Mutating a designed minibinder against an Excalibur calcium-binding domain protein

The target is an Excalibur calcium-binding domain-containing protein from Kibdelosporangium, possibly one domain of it.

Target sequence: MTSITPVVQSVSIPADLAGKTAAKVDQDLRALGLTILRYVSPDGTQVLPDPTWTVTSVDGAGSAARADSVIYIKVNKPAPPPPPKTTTKATLNPAPPKPPQPVAPPPAAAAYYKNCAAAKAAGAAPVRRGQPGYGSHLDRDGDGIGCER

Starting binder sequence: SMLKSIFEKMLKIVEEAHKKYPQYSEFFNVAKEIINNYIKKVENGEELDDEKIIEEFYAFPRSVYALGKDDDVYDRFMDLVNKYKDVRAAQQ

Here is the predicted structure of the unmutated complex.
């Protein structure tokens, strides 16, 4: 038994995430406190999704998960845009335009600490990257552990 | 090699962006894993799938830009994507 055994909250994963964009699913899961999100292609290969790609499934949808769980999100990409008619090295695989700013996600109200004093008073310190309540404002040296003092 | 140098510069940008947005730590850790795997492929002389790689490299700056309209990260990373494309086209 460790001297610190934080209570990790269980979070109900919505059952209706399929069909949403990667950006929307990411936003919705983070608003629930699920921050360790990994995206996979249909063959299980880890990918970096474009924010506009479609989610096909989320492991554990409709069930509870620990807030410190790794959540695997399966995505499909839309068909690529057609290539330009003129071909130069600058137009090969042309970059898509910058995306519009998405709607800002709501703050994670159940897991926000204004400063390290608040995190310590709630018994949440130290706050590790990927845990509810972690933020850059708490991890001053950027090593993945906030409020370690 | 030129490709390894490009990937290492991309990795540095990912690390800088990670410090700006530490709440998205897993996204940046995955990006680092992907780039490190490509560095290993270059070191081992393995084949590179340009269509997949360029797609991933577009996804990164677009995702970071969506977080906070970070033009600096977006423009610097996209310059490296263009350099990658130039190097690969010259190797054809």
């Amino acid at each position: 038994m460790t001297s610190i055994t934080p209570v990790v909250q269980s979070v109900s994963i919505p059952a209706d995430l399929a069909g949403k964009t990667a950006a929307k699913v990411d936003q919705d899961l983070r608003a629930l406190g699920l921050t360790i999100l990994r995206y996979v292609s249909p063959d299980g290969t880890q990918v970096l999704p474009d924010p506009t790609w479609t989610v096909t499934s989320v492991d554990g949808a409709g069930s509870a998960a620990r807030a410190d769980s790794v959540i695997y999100i399966k995505v499909n990409k839309p068909a690529p845009p057609p290539p330009p008619k003129t071909t130069t090295k600058a137009t090969l695989n042309p970059a898509p335009p910058k995306p519009p700013q998405p709607v800002a996600p709501p703050p994670a109200a159940a897991a926000y600490y204004k400063n390290c004093a608040a995190a310590k008073a709630a018994g949440a310190a130290p706050v590790r990257r990927g845990q509810p309540g972690y933020g850059s404002h708490l991890d001053r040296d950027g090593d993945g552990i906030g409020c370690e003092r | 090699s030129m490709l390894k140098s490009i990937f290492e510069k991309m990795l540095k940008i990912v690390e800088e962006a990670h410090k700006k947005y530490p709440q998205y730590s897993e996204f940046f850790n995955v990006a680092k894993e992907i780039i490190n795997n490509y560095i290993k492929k270059v070191e081992n002389g393995e084949e590179l799938d340009d269509e997949k790689i360029i797609e991933e490299f577009y996804a990164f700056p677009r995702s970071v830009y969506a977080l906070g309209k970070d033009d600096d990260v977006y423009d610097r990373f996209m310059d490296l994507v263009n350099k990658y494309k130039d190097v690969r086209a010259a190797q054809q």

Every structure and every outcome below is a prediction model's view of the interface, not a laboratory measurement.

The first mutant combined I to L at position 34, E to K at position 56 and F to M at position 60. In the starting design, I34 on the binder's second helix packed against the target's L48, while E56 and F60 on the third helix only grazed that leucine. Predicted binding after the three mutations was far weaker, and the starting design stayed the lead. The model no longer settled on a convincing pose. Reversing the charge at position 56 may have hurt, but the mutations were not separated.

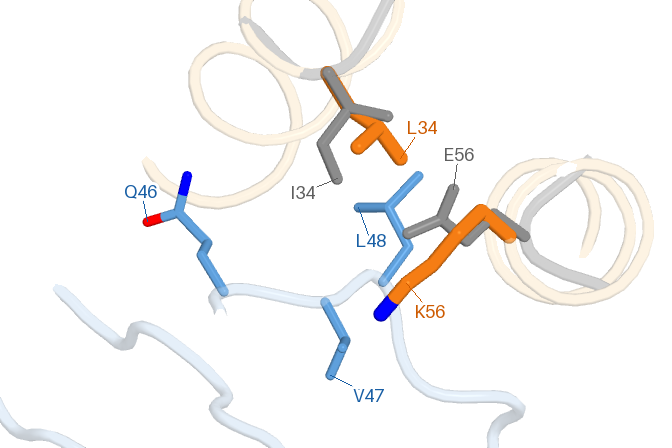
Close-up of I34L and E56K laid onto the earlier design's pose, with the old side chains gray, the new ones orange and the target's Q46, V47 and L48 blue. Here and below, any dashes link polar atoms that lie close in one sampled model; some don't hold up in repeat predictions, and the text doesn't count them.

The next mutant changed Y to D at position 24 and Y to G at position 58. Y24, in a loop, lay against the target's R30. Y58, on the third helix, packed along the target's N93, P94, A95 and P96, and its side chain hydrogen-bonded to the backbone of N93 and A95. With both mutations, the modelled association with the target seemed to deteriorate badly, so the lead did not change. No reliable pose emerged. Glycine has no side chain to replace what Y58 offered, a likely contributor, though D24 may share the blame.

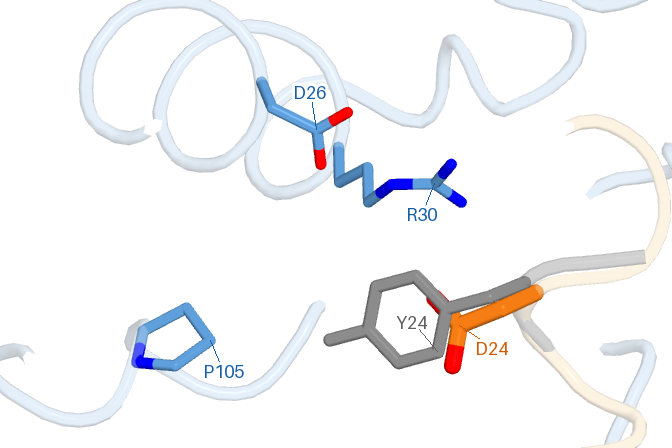
Close-up of Y24D laid onto the earlier design's pose, with the target's D26, R30 and P105.

A single mutation followed: A to I at position 31, on the second helix, where the alanine just reached the target's L48. Making this mutation in the binder sent predicted binding sharply down, and the starting design remained the lead. The model could not place the mutant with confidence. Isoleucine is much larger than alanine, so crowding is a plausible reason.

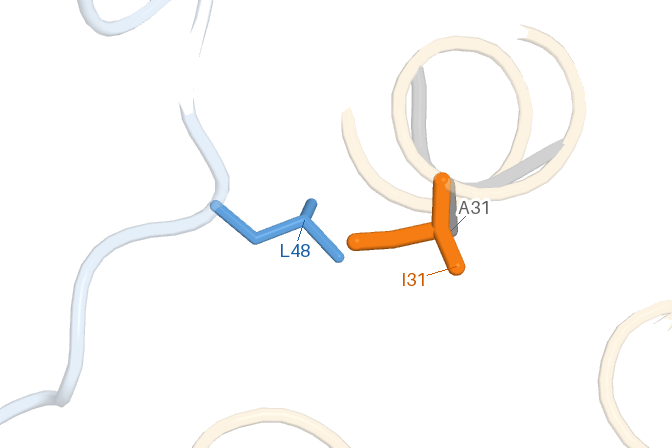
Close-up of A31I laid onto the earlier design's pose, with the target's L48.

Another single mutation, F to M at position 27, also sat on the second helix. F27 packed against the target's L48. Predicted binding after F to M was stronger, and this mutant became the current lead. M27 kept the contact with L48, although I34 nearby lost its firm packing there. Methionine is slimmer and more flexible than phenylalanine, which may let it fit more easily against the leucine.

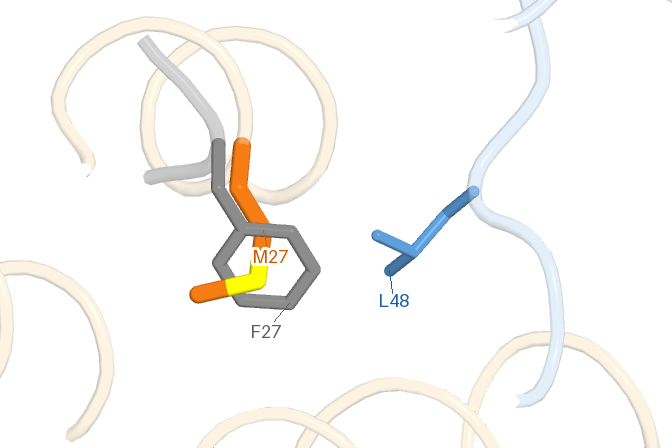
Close-up of F27M, with the target's L48.

On that lead, the next mutant combined M to V at position 27, I to Y at position 34 and F to I at position 60. M27 and F60 both packed on the target's L48, while I34 now only brushed it. With these mutations, the association was predicted to deteriorate greatly, and the lead with M27 was kept. Yet all three new side chains packed on L48, and Y34 also hydrogen-bonded to its backbone. The binder's D75 gained a salt bridge with the target's K98, while E55 lost its packing on W53. These contacts do not explain so large a drop.

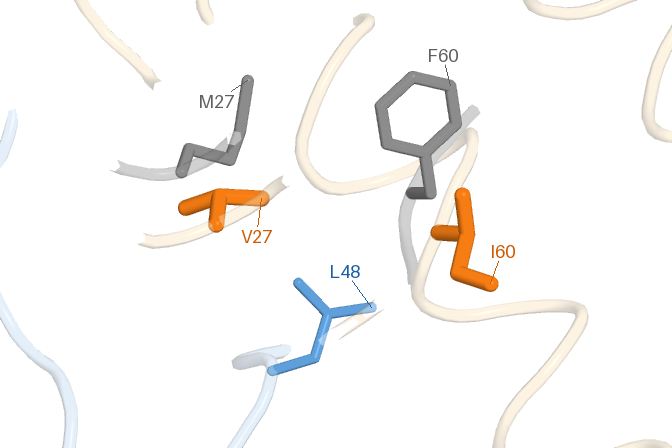
Close-up of M27V and F60I, with the target's L48.

A to I at position 31 was then made again, this time with M27 in place. As before, A31 only skimmed the target's L48. With this mutation, predicted binding again went far down, and the current lead stood. No dependable pose came back, so the slimmer M27 had not made room enough, if crowding is indeed the problem.

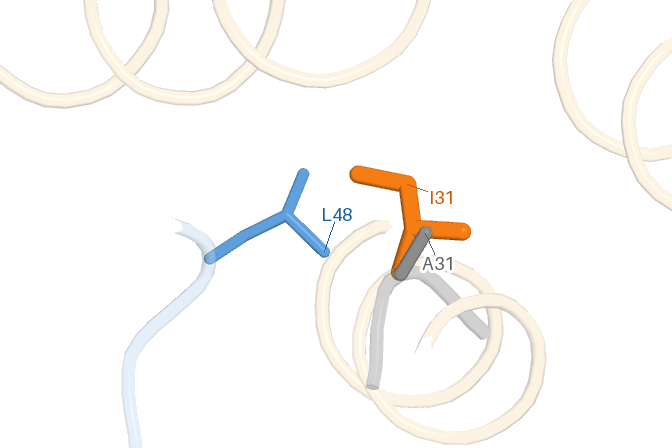
Close-up of A31I in the binder carrying M27, with the target's L48.

The next mutation, V to I at position 81, lay on the fourth helix, away from any steady contact with the target. Predicted binding after V to I was stronger, and the mutant became the current lead. I81 did not touch the target either. Elsewhere, the binder's L67 began to pack on D26 and Q92 on K89, while E55 lost W53 and K85 lost L92. The benefit may come from better packing inside the binder, since the contacts offer no direct explanation.

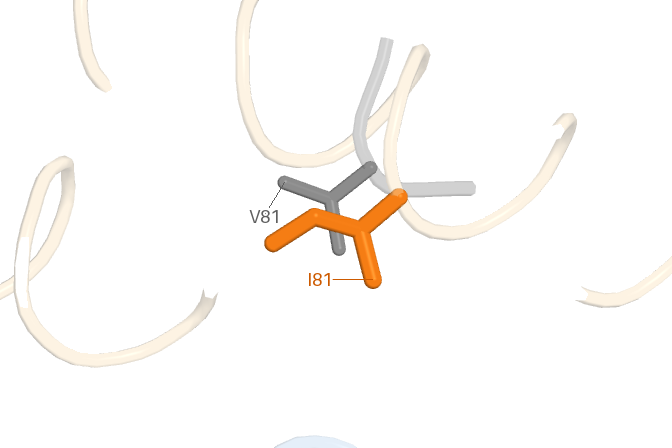
Close-up of V81I, with no target residue close enough to be drawn.

Three mutations came next: M to I at position 27, A to N at position 66 and Y to L at position 74. M27 packed on the target's L48, A66 on the third helix sat against P51 and P99, and Y74 on the fourth helix lay on K98. With all three, the association seemed to deteriorate badly in the model, and the lead was unchanged. The pose could not be trusted. Polar asparagine suits a spot between prolines less well than alanine, but any of the three could be at fault.

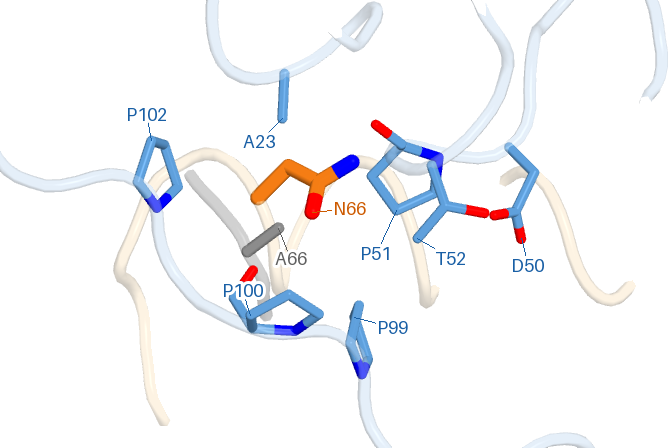
Close-up of A66N laid onto the earlier design's pose, with the target's A23, D50, P51, T52, P99, P100 and P102.

Another triple mutant changed D to T at position 50, E to A at position 51 and A to D at position 66. The binder's D50 came only marginally near the target's L92, E51 made a backbone hydrogen bond to N93, and A66 packed on P51 and P99. Making these mutations sent predicted binding sharply down, and the current lead held. Again the model found no firm pose. A charged aspartate beside prolines is a plausible problem, though the other two changes cannot be excluded.

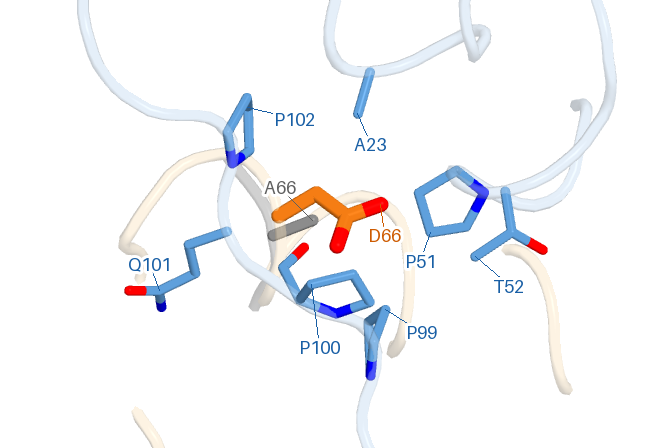
Close-up of A66D laid onto the earlier design's pose, with the target's A23, P51, T52, P99, P100, Q101 and P102.

The next mutant paired Y to W at position 24 with K to V at position 69. Y24 packed on the target's R30, and K69, in another loop, on Q101. Predicted binding after the pair was far weaker, so neither mutation was carried forward. W24 still packed on R30 and added P106, while V69 met Q101 through a backbone hydrogen bond. L67 lost A23, and Q92 lost K89. Nothing in these contacts clearly accounts for the size of the fall.

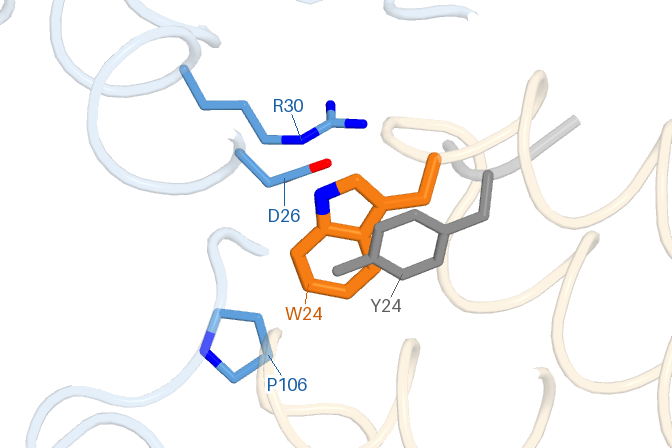
Close-up of Y24W, with the target's D26, R30 and P106.

Q to S at position 23 and G to M at position 68 came together next. Q23, in a loop, hydrogen-bonded to the target's R30 through its backbone, while G68, near the end of the third helix, had no steady contact. With both mutations, the association seemed to improve in the model, giving a new current lead. S23 kept the backbone bond, as one might expect when the side chain is not what makes it. M68 still touched nothing on the target, and D71 lost its salt bridge with K98, so the gain itself is unexplained.

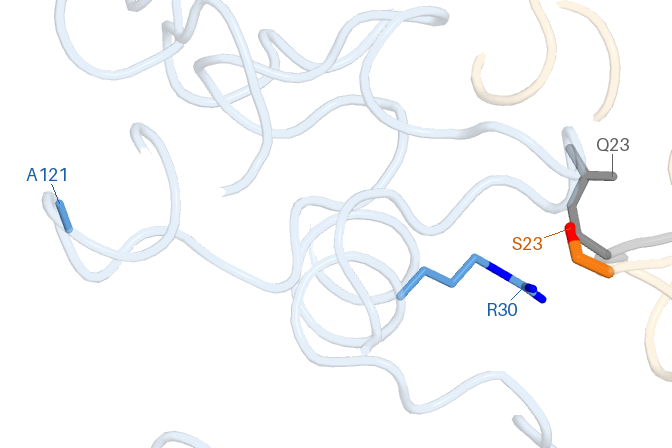
Close-up of Q23S, with the target's R30 and A121.

The following mutant carried K to R at position 19 and I to L at position 54. K19, on the first helix, had no steady contact; I54, on the third, packed on the target's N93. With these mutations, predicted binding stayed put, and the current lead was retained. R19 remained clear of the target and L54 still packed on N93. Both swaps preserve the character of the side chain, which fits the flat result.

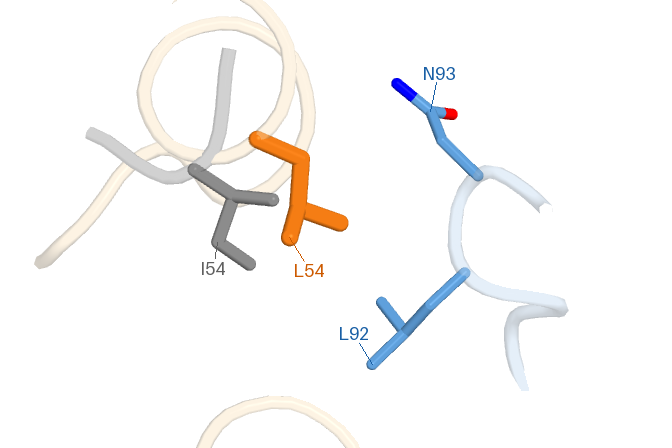
Close-up of I54L, with the target's L92 and N93.

Next came E to D at position 15, V to L at position 30 and A to I at position 31. E15 made no steady contact, V30 packed on the target's Q46 and L48, and A31 grazed L48. Predicted binding after the three was about the same, and the lead did not change. L30 reached V47 as well, and I31 now packed on L48. Against that, F60 lost its packing on L48 and S63 its side-chain hydrogen bond to the backbone of P49, so gains and losses may have cancelled.

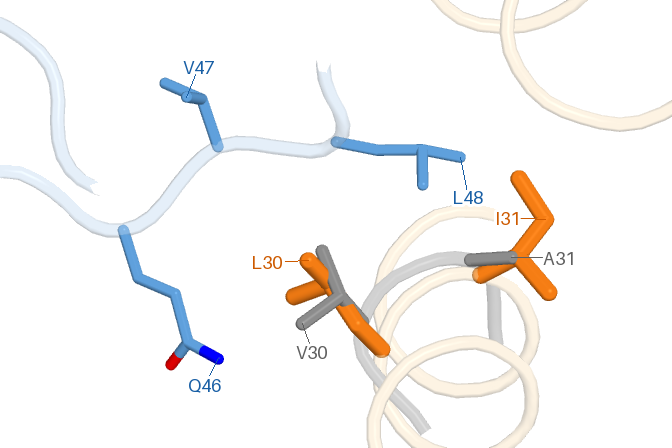
Close-up of V30L and A31I, with the target's Q46, V47 and L48.

V to L at position 30 then returned with K to G at position 69 and K to I at position 85. V30 packed on the target's Q46 and L48, K69 on Q101, and K85, on the fourth helix, hydrogen-bonded through its side chain to the backbone of L92 and N93. With this trio, the modelled association seemed to improve, and all three mutations entered the current lead. L30 again added V47, G69 hardly met Q101, and I85 packed on L92. D71 regained its salt bridge with K98. Greasy side chains facing V47 and L92 may have helped, but the credit cannot be divided.

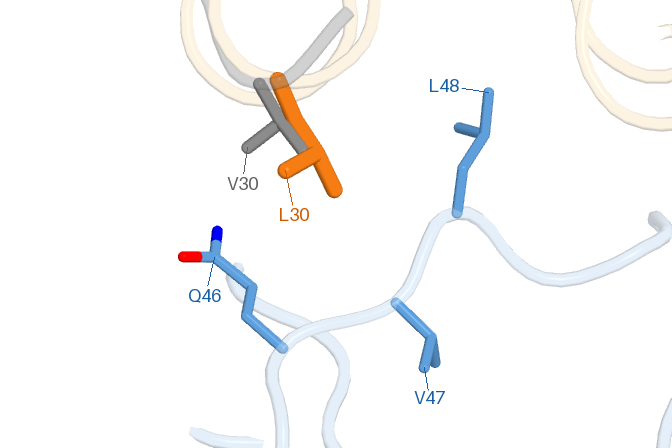
Close-up of V30L, with the target's Q46, V47 and L48.

Another mutant combined S to F at position 23, Y to M at position 58 and L to R at position 67. S23 held its backbone hydrogen bond to the target's R30, Y58 packed on P94, A95 and P96 and bonded to the backbone of A95, and L67 packed on A23 and D26. Making these mutations sent predicted binding sharply down, and the lead stayed. F23 kept the backbone bond and R67 formed a salt bridge with D26, but the pose shifted. M58 ended up against S136, and R62 lost P96, P97 and P99. Losing the tyrosine from the proline-rich stretch is a likely contributor.

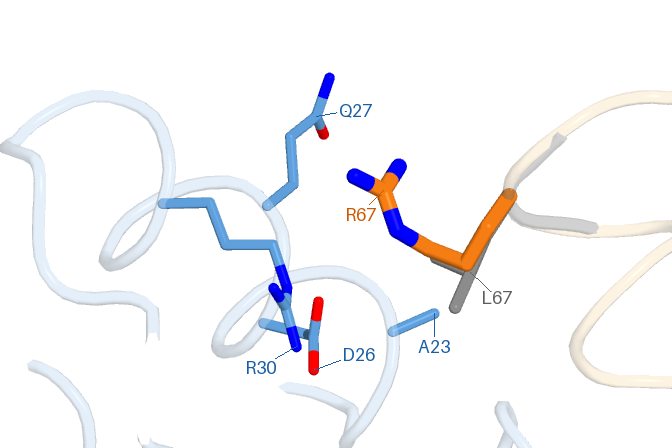
Close-up of L67R, with the old binder laid onto the new pose and the target's A23, D26, Q27 and R30.

Next, S to K at position 23 was joined by Y to D at position 24. S23 made its backbone hydrogen bond to the target's R30, and Y24 packed on the same arginine. Predicted binding after the pair was weaker, and the current lead stood. D24 did form a salt bridge with R30, but K23 lost the backbone bond and only skimmed R30 and T35. Placing a positive lysine near a positive arginine may have cost more than the new salt bridge returned.

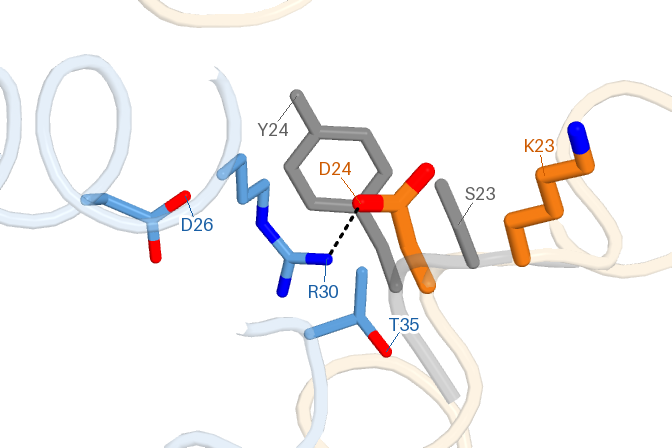
Close-up of S23K and Y24D, with the target's D26, R30 and T35.

The best design overall was therefore the one carrying S23, M27, L30, M68, G69, I81 and I85, with predicted binding far stronger than that of the starting binder.

Final binder sequence: SMLKSIFEKMLKIVEEAHKKYPSYSEMFNLAKEIINNYIKKVENGEELDDEKIIEEFYAFPRSVYALMGDDDVYDRFMDLINKYIDVRAAQQ

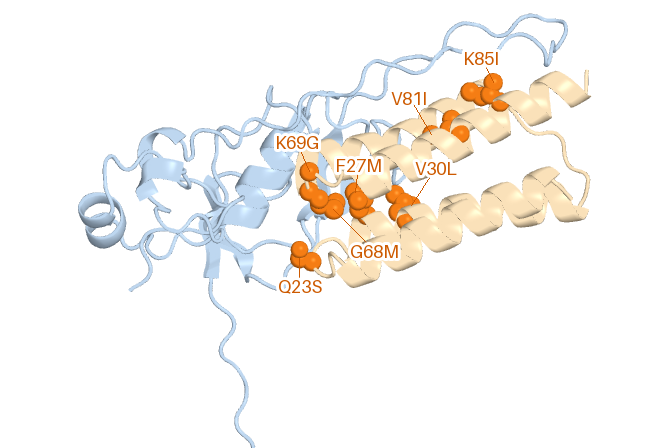
The whole final complex, with the target pale blue, the binder pale orange and the side chains that differ from the start as orange spheres.

What does this target want from a binder? The predictions favor a greasy patch around its L48, with methionine at position 27 and, more tentatively, leucine at 30, which was only tried alongside other mutations. Valine and isoleucine at 27 appeared only in poor combinations. Position 31 is best left as alanine: isoleucine alone failed twice, and was tolerated only together with other changes.

Along the target's proline-rich stretch, tyrosine at 58 looks valuable, since both mutants that lacked it fared far worse, though never as the only change. R62 appears to tie this region together, with a salt bridge to the target's D50 and packing on its prolines. A66 is probably best kept small and uncharged. Isoleucine at 85 suits L92, and D71 can pair with the positive K98.

Near the target's R30, the predictions favor keeping Y24 and the backbone hydrogen bond from position 23, where serine served well and lysine lost the bond. A new salt bridge or extra contact is not enough on its own: several mutants gained one and were still predicted to bind worse.